Target, the acylphosphatase from Pygmaiobacter massiliensis: MRKIERRELILEGSVQGVGLRWFAKTTAERIGLTGWVENQENGTVTIEVQGPCGQIDLFCEILQAGRAFISVEQMQQRKLPLEKETQFIIR

Starting binder, a nanobody (VHH): QVQLQESGGGLVQPGGSLRLSCAASGSISRLLFVGWYRQAPGKQRELVAAIIDGRELIYADSVKGRFTISRDNAKNTVYLQMNSLKPEDTAVYYCTAFEQEYDERYWGQGTQVTVSS

In silico complex, binder last:
Amino acid sequence: MRKIERRELILEGSVQGVGLRWFAKTTAERIGLTGWVENQENGTVTIEVQGPCGQIDLFCEILQAGRAFISVEQMQQRKLPLEKETQFIIR
Amino acid sequence: QVQLQESGGGLVQPGGSLRLSCAASGSISRLLFVGWYRQAPGKQRELVAAIIDGRELIYADSVKGRFTISRDNAKNTVYLQMNSLKPEDTAVYYCTAFEQEYDERYWGQGTQVTVSS
Repeated sequence: MRKIERRELILEGSVQGVGLRWFAKTTAERIGLTGWVENQENGTVTIEVQGPCGQIDLFCEILQAGRAFISVEQMQQRKLPLEKETQFIIR
Repeated sequence: QVQLQESGGGLVQPGGSLRLSCAASGSISRLLFVGWYRQAPGKQRELVAAIIDGRELIYADSVKGRFTISRDNAKNTVYLQMNSLKPEDTAVYYCTAFEQEYDERYWGQGTQVTVSS
């Protein structure tokens, strides 16, 4: 039985102004994950993502593969407490 | 439970082509994710190409325009057409699938691709 997790992801690289937040939202929706994505003032992107751990792993792998103009050079992860939520949103 | 079997690897000259196949023991039309990863000696395994939810295609930037992923649902087979091969493409190529119902990832045994003069 797979464990439901919530994770904070901090993304560094060519991650702002390149469509990453939309890419994250559409990917999370297709996989079935909830959470949010937000640009930070220091040039990083923060994601909180929640769902089955295997699906979160897949989500991270897809983001790290990137697409035109998006390059995730570093991704830090840590576990968070679960939250009630039904969507993945851009903040 | 899905079993995956790769084939089609081999030795090829730079600029050449290969077609990899991955036969699945069950229906692939319902799988959330099917795709190809590769691992060169001393490096981490990296995503090469994938099909998400039977529709969305993903390619690593390093192979975009040279590699094409496709599938044949009737044969339960996923393909990777690799054109314009470079020495940097040398790696073991692994087929992978993700089954959403069980939250389960499956891997094939790998097939060696060597691009050398």

The site on the target is mostly helical. One stretch supplies Phe23, Thr26, Thr27, Arg30 and Ile31, and another Cys53, Gly54, Gln55, Leu58, Glu61, Ile62 and Ala65. Strand residue Pro52 and loop residues Arg2, Gly32, Arg67 and Ala68 complete it. Every structure and binding outcome here is a computer prediction, and none has been measured.

All mutations are in the nanobody, numbered sequentially along its chain rather than by an antibody scheme. Each design is built on and compared with the best so far, which I call the reference. At first, that is the starting sequence.

Phe33Pro is predicted to weaken affinity severely. In the reference, this CDR1 phenylalanine rests against the target's Leu58 and Ile62, while the proline design has no reliable bound structure. Proline probably cannot cover that hydrophobic patch, and its constrained backbone may also distort the loop.

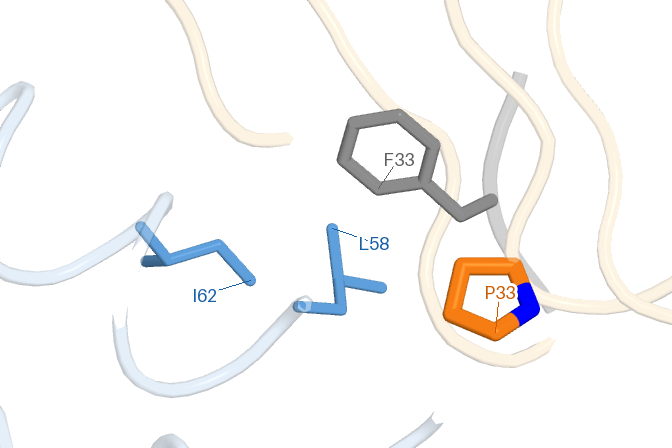
Phe33Pro beside target Leu58 and Ile62, with the old side chain gray, the new one orange and target residues blue. Dashes in these pictures mark polar contacts in a single prediction; only those that persist from model to model count as bonds in the text.

Leu32Asp + Ile58Val + Phe98Leu + Asp103Glu is likely, by prediction, to be very detrimental to binding. Originally, Leu32 in CDR1 touches target Ile31, and Ile58 in CDR2 touches target Ile62. In CDR3, Phe98 lies on target Gly54, Gln55 and Leu58, and Asp103 hydrogen-bonds to the backbone of that same Gly54 and Gln55. No convincing complex emerges. Putting a charge against a hydrophobic residue could be costly, but no single mutation can be blamed.

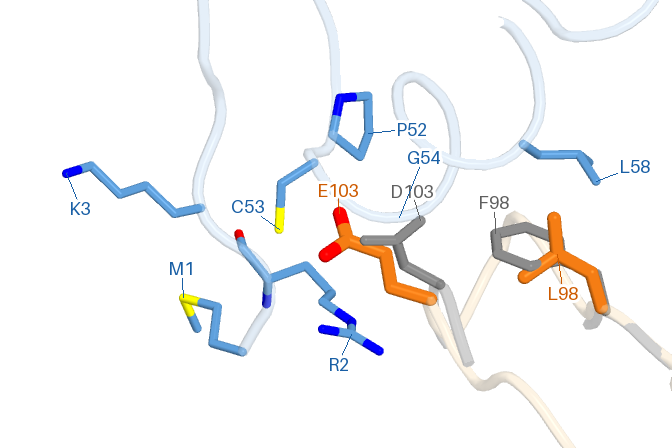
Asp103Glu and Phe98Leu, laid onto the earlier pose, near target Arg2, Pro52, Gly54 and Leu58.

For Leu32Ile, the predicted outcome is a gain of affinity. Both side chains contact the target's Ile31, so the contacts alone don't explain it. Isoleucine keeps the hydrophobic character but branches closer to the backbone, which may suit the local shape. This design becomes the reference.

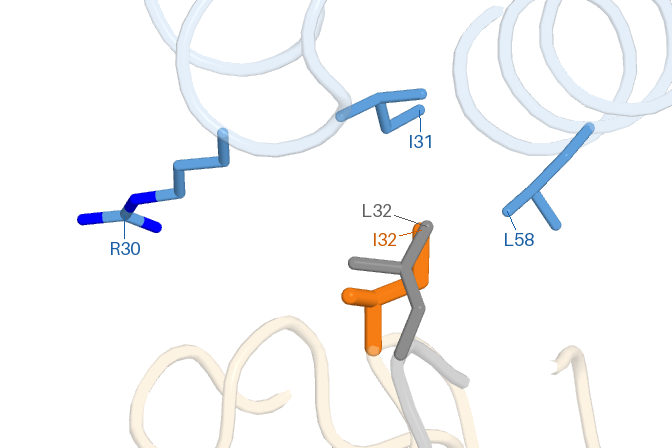
Leu32Ile with target Arg30, Ile31 and Leu58.

The Phe33His design is predicted to associate with the target less readily than the reference. Histidine keeps the contact with target Leu58 but loses Ile62, and the nanobody shifts. Its Gln100 loses hydrogen bonds to target Ile31 and Gln55, while its Asp103 gives up the Gly54 backbone and gains contact with the Gln55 side chain. A smaller, more polar ring seems a poorer cover for this patch.

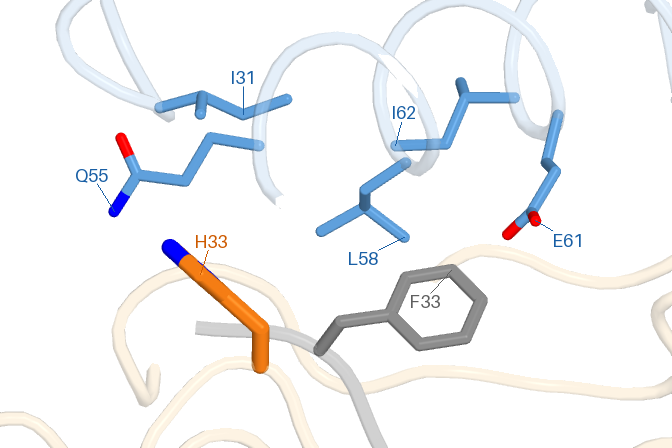
Phe33His among target Ile31, Gln55, Leu58, Glu61 and Ile62.

Predicted affinity after Glu56Asp is maintained. This CDR2 glutamate forms salt bridges with the target's Arg30 and Arg67. The shorter aspartate keeps Arg30 but drops Arg67, and the nanobody's Ile58 gains contact with target Ile62. The Arg67 bridge appears dispensable, or its loss is offset. The reference keeps glutamate.

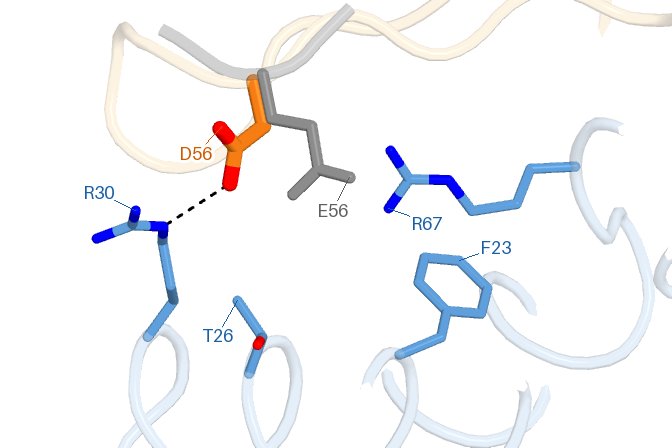
Glu56Asp with target Phe23, Thr26, Arg30 and Arg67.

With Glu56Trp + Tyr102Glu + Asp103Val + Arg105Ile, modelled binding deteriorates sharply. The design removes the side chains behind Glu56's salt bridges, Asp103's hydrogen bonds and Arg105's salt bridge to target Glu61. It also replaces Tyr102, which only grazes target Arg2. No dependable pose remains, plausibly because so much polar pairing disappears at once.

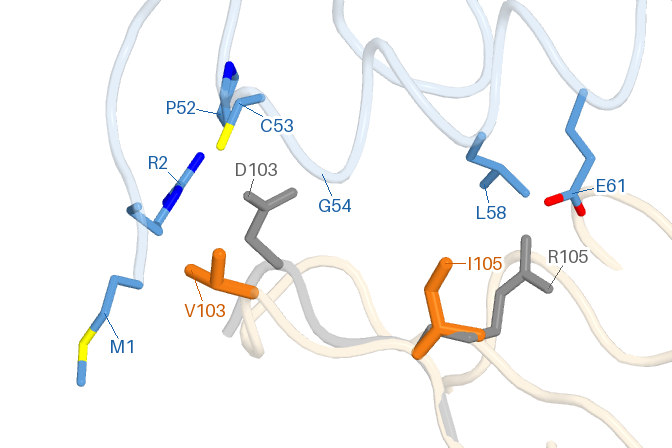
Asp103Val and Arg105Ile, laid onto the earlier pose, near target Arg2, Pro52, Gly54 and Glu61.

Glu56Leu leaves predicted affinity about where it was. Leucine gives up the salt bridges to target Arg30 and Arg67 and settles against Thr26. Meanwhile, the nanobody's Arg55 packs against target Arg30, and its framework Asp61 hydrogen-bonds to the backbone of target Ala68. Position 56 apparently can trade charge pairing for packing. The reference is unchanged.

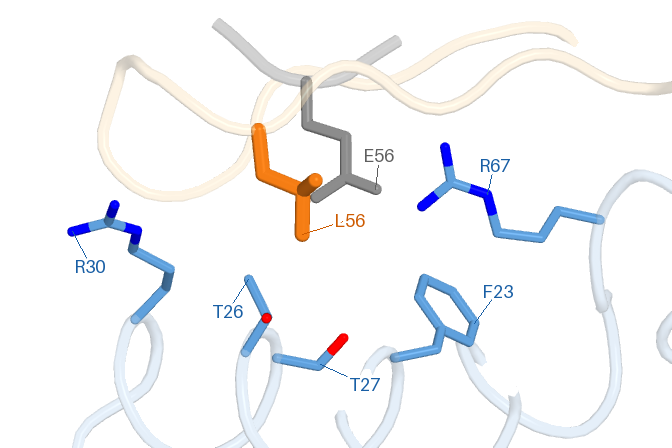
Glu56Leu with target Phe23, Thr26, Thr27, Arg30 and Arg67.

Asp103Gly is expected to be detrimental to binding. The aspartate fits against target Arg2, Pro52 and Gly54 and accepts hydrogen bonds from the backbone of Gly54 and Gln55. These last two lie at the start of a helix, where free backbone NH groups make good partners for a carboxylate. Glycine only brushes target Arg2 and Gln55, and the nanobody's Gln100 loses its bond to target Ile31. CDR3 has probably lost an anchor.

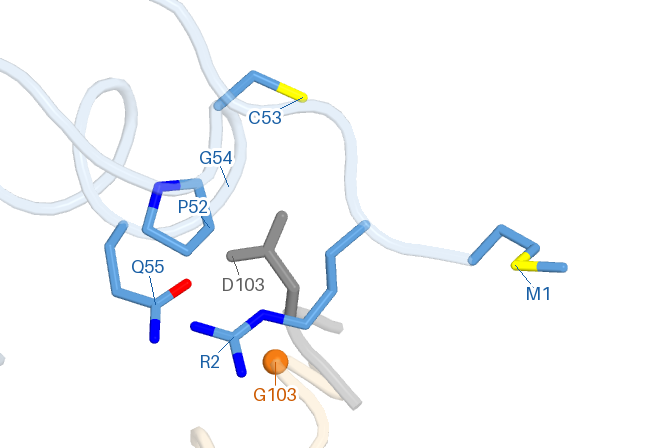
Asp103Gly beside target Arg2, Pro52, Cys53, Gly54 and Gln55.

For Phe33His + Asp53Gln + Ile58Val + Asp103Asn, the prediction is a loss of affinity. His33 again misses target Ile62, and the pose shifts. Gln53 only skims target Arg30, against which Asp53 had packed, while Val58 stays as marginal as the isoleucine it replaces. Asn103 hydrogen-bonds to target Gln55 but loses the aspartate's backbone bonds. Phe33His is unfavorable by itself, so this says little about the other mutations individually.

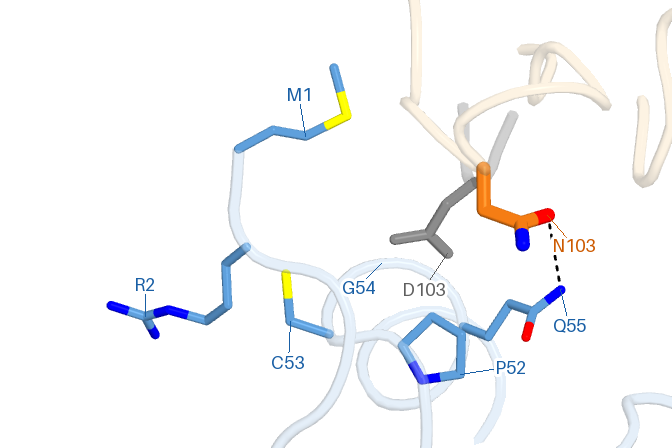
Asp103Asn beside target Arg2, Pro52, Cys53, Gly54 and Gln55.

The Asp53Glu design is modelled as associating less readily than the reference. Aspartate at this CDR2 position sits against the target's Arg30, whereas glutamate hardly reaches it. Since the charge is unchanged, the longer side chain is presumably the poorer fit.

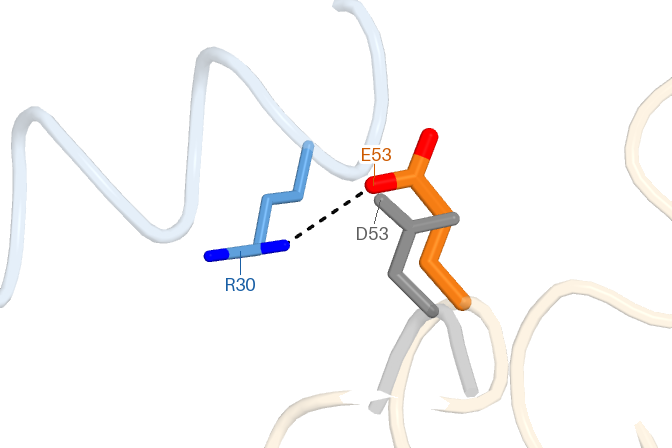
Asp53Glu next to target Arg30.

Following Arg55Ile, computed affinity stays about the same. The nanobody's Arg55, also in CDR2, puts a positive charge close to the target's Arg30. Isoleucine removes that pairing but makes almost no contact of its own. Relieving the repulsion in this way seems insufficient, and the mutation is not kept.

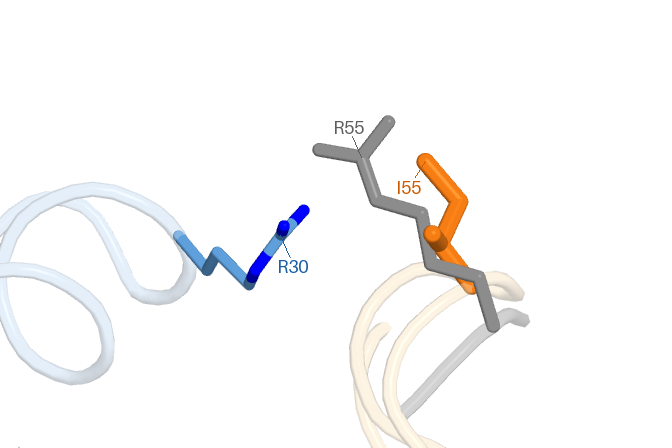
Arg55Ile next to target Arg30.

With Gln100Arg, predicted binding improves over the reference. The CDR3 glutamine hydrogen-bonds to the backbone of target Ile31 and, through its own backbone, to target Gln55. Arginine keeps both interactions and also reaches the backbone of target Arg30. Carbonyls exposed at the end of a helix suit a long, positively charged hydrogen-bond donor, which may explain the gain. The reference now carries Leu32Ile + Gln100Arg.

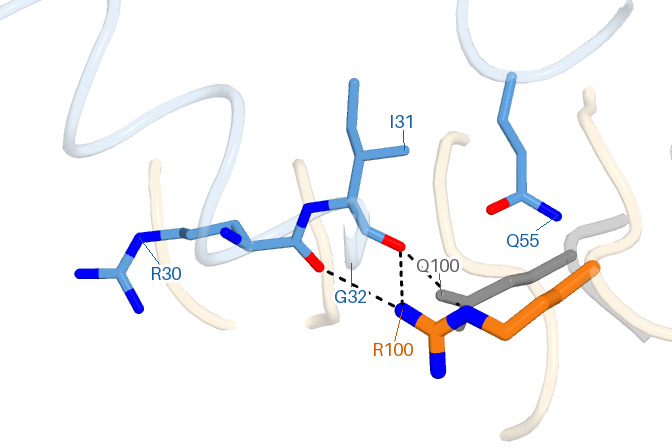
Gln100Arg with target Arg30, Ile31, Gly32 and Gln55.

Glu56Leu, tried on this new reference, leaves predicted affinity as it is. Leucine again exchanges the arginine salt bridges for contact with target Thr26. This time the nanobody's Asp53 forms a salt bridge with target Arg30, and its Asp103 adds a hydrogen bond to target Gln55. These may compensate for the lost bridges. Glutamate stays in the reference.

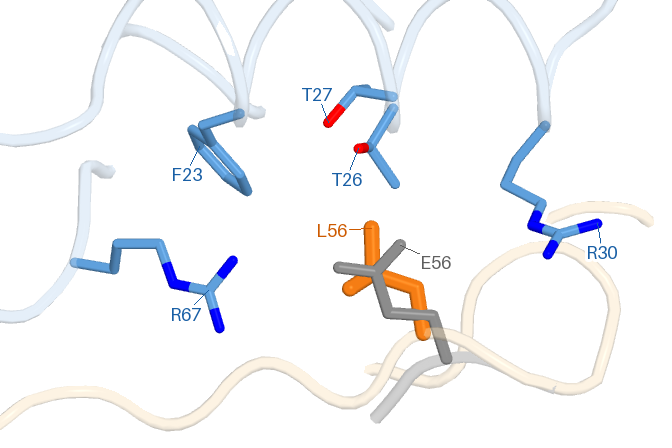
Glu56Leu in the Arg100 background, with target Phe23, Thr26, Thr27, Arg30 and Arg67.

Phe33Tyr is predicted to be neutral for binding. Tyrosine covers the target's Leu58 and Ile62 just as phenylalanine does. Taken with the histidine and proline results, this suggests that a six-membered aromatic ring is what counts, and that an added hydroxyl is tolerated. Phenylalanine is retained.

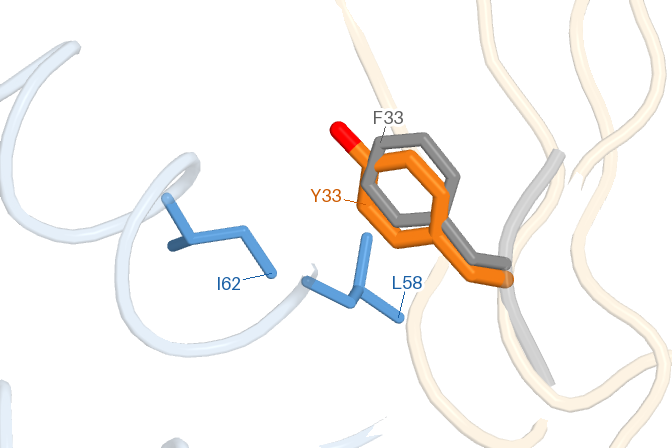
Phe33Tyr against target Leu58 and Ile62.

For Ile52Tyr + Glu101Asp + Glu104Ile + Arg105Asn, the computed outcome is a large loss of affinity. In the reference, CDR2's Ile52 lies against target Arg30, the backbone of Glu101 hydrogen-bonds to target Arg2, and Arg105 pairs with target Glu61. Glu104 has no steady partner. The mutant gives no trustworthy pose. Crowding by the tyrosine and loss of the salt bridge are both plausible causes, but they cannot be separated here.

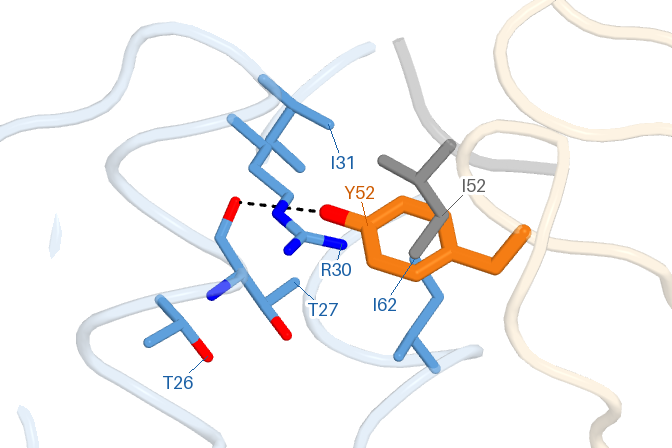
Ile52Tyr among target Thr26, Thr27, Arg30, Ile31 and Ile62.

The Asp103Leu design is predicted to associate far less readily than the reference. Leucine touches target Gln55, but the aspartate's backbone hydrogen bonds and its packing against target Arg2, Pro52 and Gly54 are gone. The nanobody's Arg100 also loses its bonds to target Arg30, Ile31 and Gln55, although its Tyr102 gains a backbone bond to target Arg2. As with glycine, removing the carboxylate seems to unsettle the rest of CDR3, and hydrophobic bulk is no substitute.

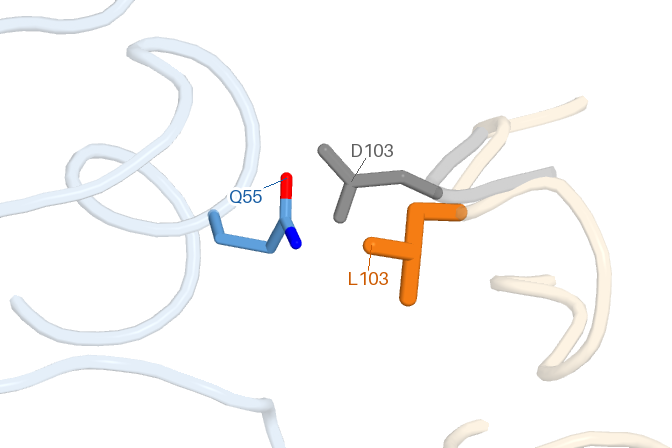
Asp103Leu near target Gln55, with the old binder laid onto the new pose.

Predicted affinity decreases after Tyr102Trp. Both rings make only glancing contact with the target's Arg2, so the contacts don't account for the drop. The bulkier ring might affect how CDR3 sits, but that is a guess.

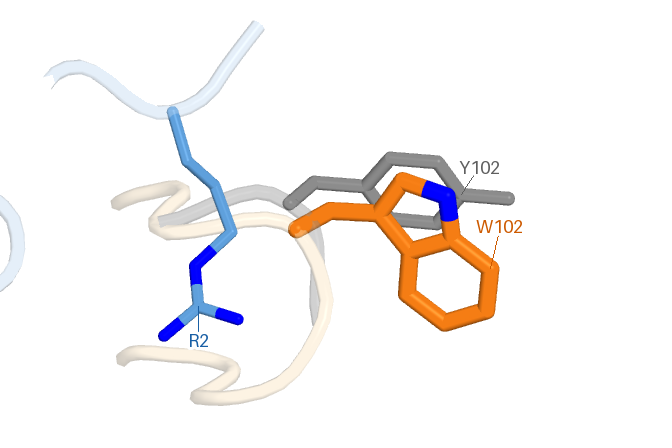
Tyr102Trp near target Arg2.

With Ile28Val + Asp53Gly + Arg55Asp + Glu56Leu, modelled binding improves greatly. Asp55 forms a salt bridge with target Arg30, replacing a like-charge pairing with an attraction. Leu56 gives up the glutamate's bridges and packs against target Thr26 and Arg30. Gly53 has little contact with that arginine, and CDR1 position 28 has no steady contact before or after. Elsewhere, the nanobody's Ile32 and Asp103 both gain contact with target Gln55.

The charge reversal is an appealing explanation, since Arg55Ile and Glu56Leu were each neutral alone. However, Arg55Asp, Asp53Gly and Ile28Val were never tried singly, so the credit belongs to the combination. All four mutations enter the reference.

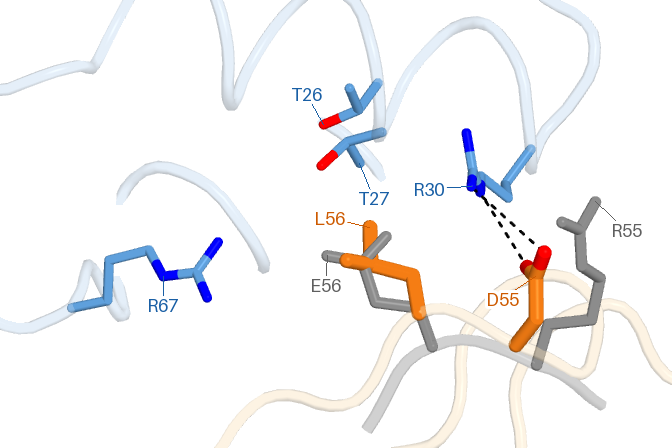
Glu56Leu and Arg55Asp with target Thr26, Thr27, Arg30 and Arg67.

Glu104Ala leaves predicted affinity essentially unchanged. Neither side chain at this CDR3 position makes lasting contact with the target, which fits the result. The reference keeps glutamate.

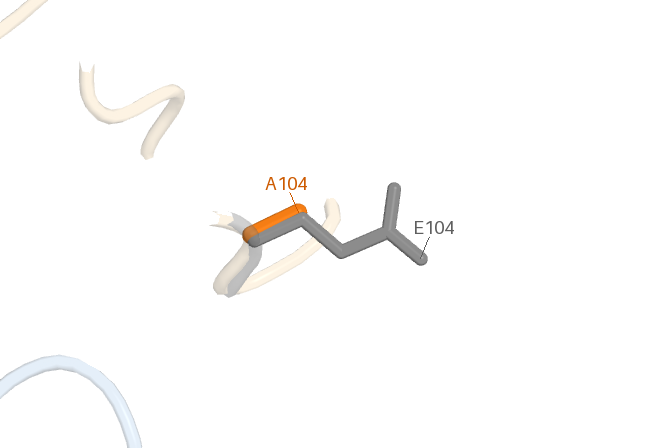
Glu104Ala, with no target residue close enough to be drawn.

The best design overall carries Ile28Val + Leu32Ile + Asp53Gly + Arg55Asp + Glu56Leu + Gln100Arg. It is predicted to bind far better than the starting nanobody, and its interface is modelled with confidence.

Final sequence: QVQLQESGGGLVQPGGSLRLSCAASGSVSRLIFVGWYRQAPGKQRELVAAIIGGDLLIYADSVKGRFTISRDNAKNTVYLQMNSLKPEDTAVYYCTAFEREYDERYWGQGTQVTVSS

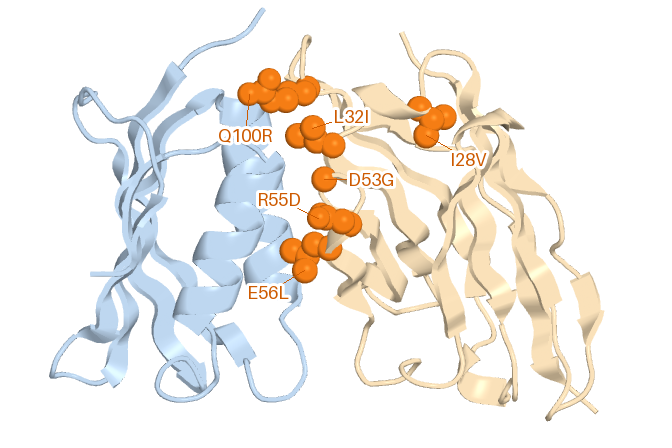
The final complex, with the target pale blue, the binder pale orange and side chains that differ from the start as orange spheres.

So what does this target want? The predictions favor hydrophobic cover for the middle of the site: phenylalanine or tyrosine at nanobody position 33 over target Leu58 and Ile62, and isoleucine at 32 against target Ile31. In CDR3, they favor polar side chains matched to the target's helix ends: Asp103 for the backbone of Gly54 and Gln55, and Arg100 for the backbone around Ile31.

Around the target's Arg30, the favored CDR2 combination is glycine at 53, aspartate at 55 and leucine at 56. Position 56 accepts either an acid or leucine, and position 104 tolerates alanine.

The final model also has the nanobody's Phe98 on target Gly54, Gln55 and Leu58, its Ile52 on target Arg30 and Ile62, and its Ile58 on target Phe23. Its Arg105 and framework Tyr37 both engage target Glu61, and framework Leu47 and Asp61 meet target Ala65 and Ala68, respectively. These are sensible to preserve, although none was tested alone.

The predictions argue against proline or histidine at 33, glutamate at 53, tryptophan at 102, and glycine or especially leucine at 103. Designs that changed several established contacts together mostly fared poorly, apart from the one that reworked the CDR2 residues facing the target's Arg30 while leaving Phe33 and CDR3 intact.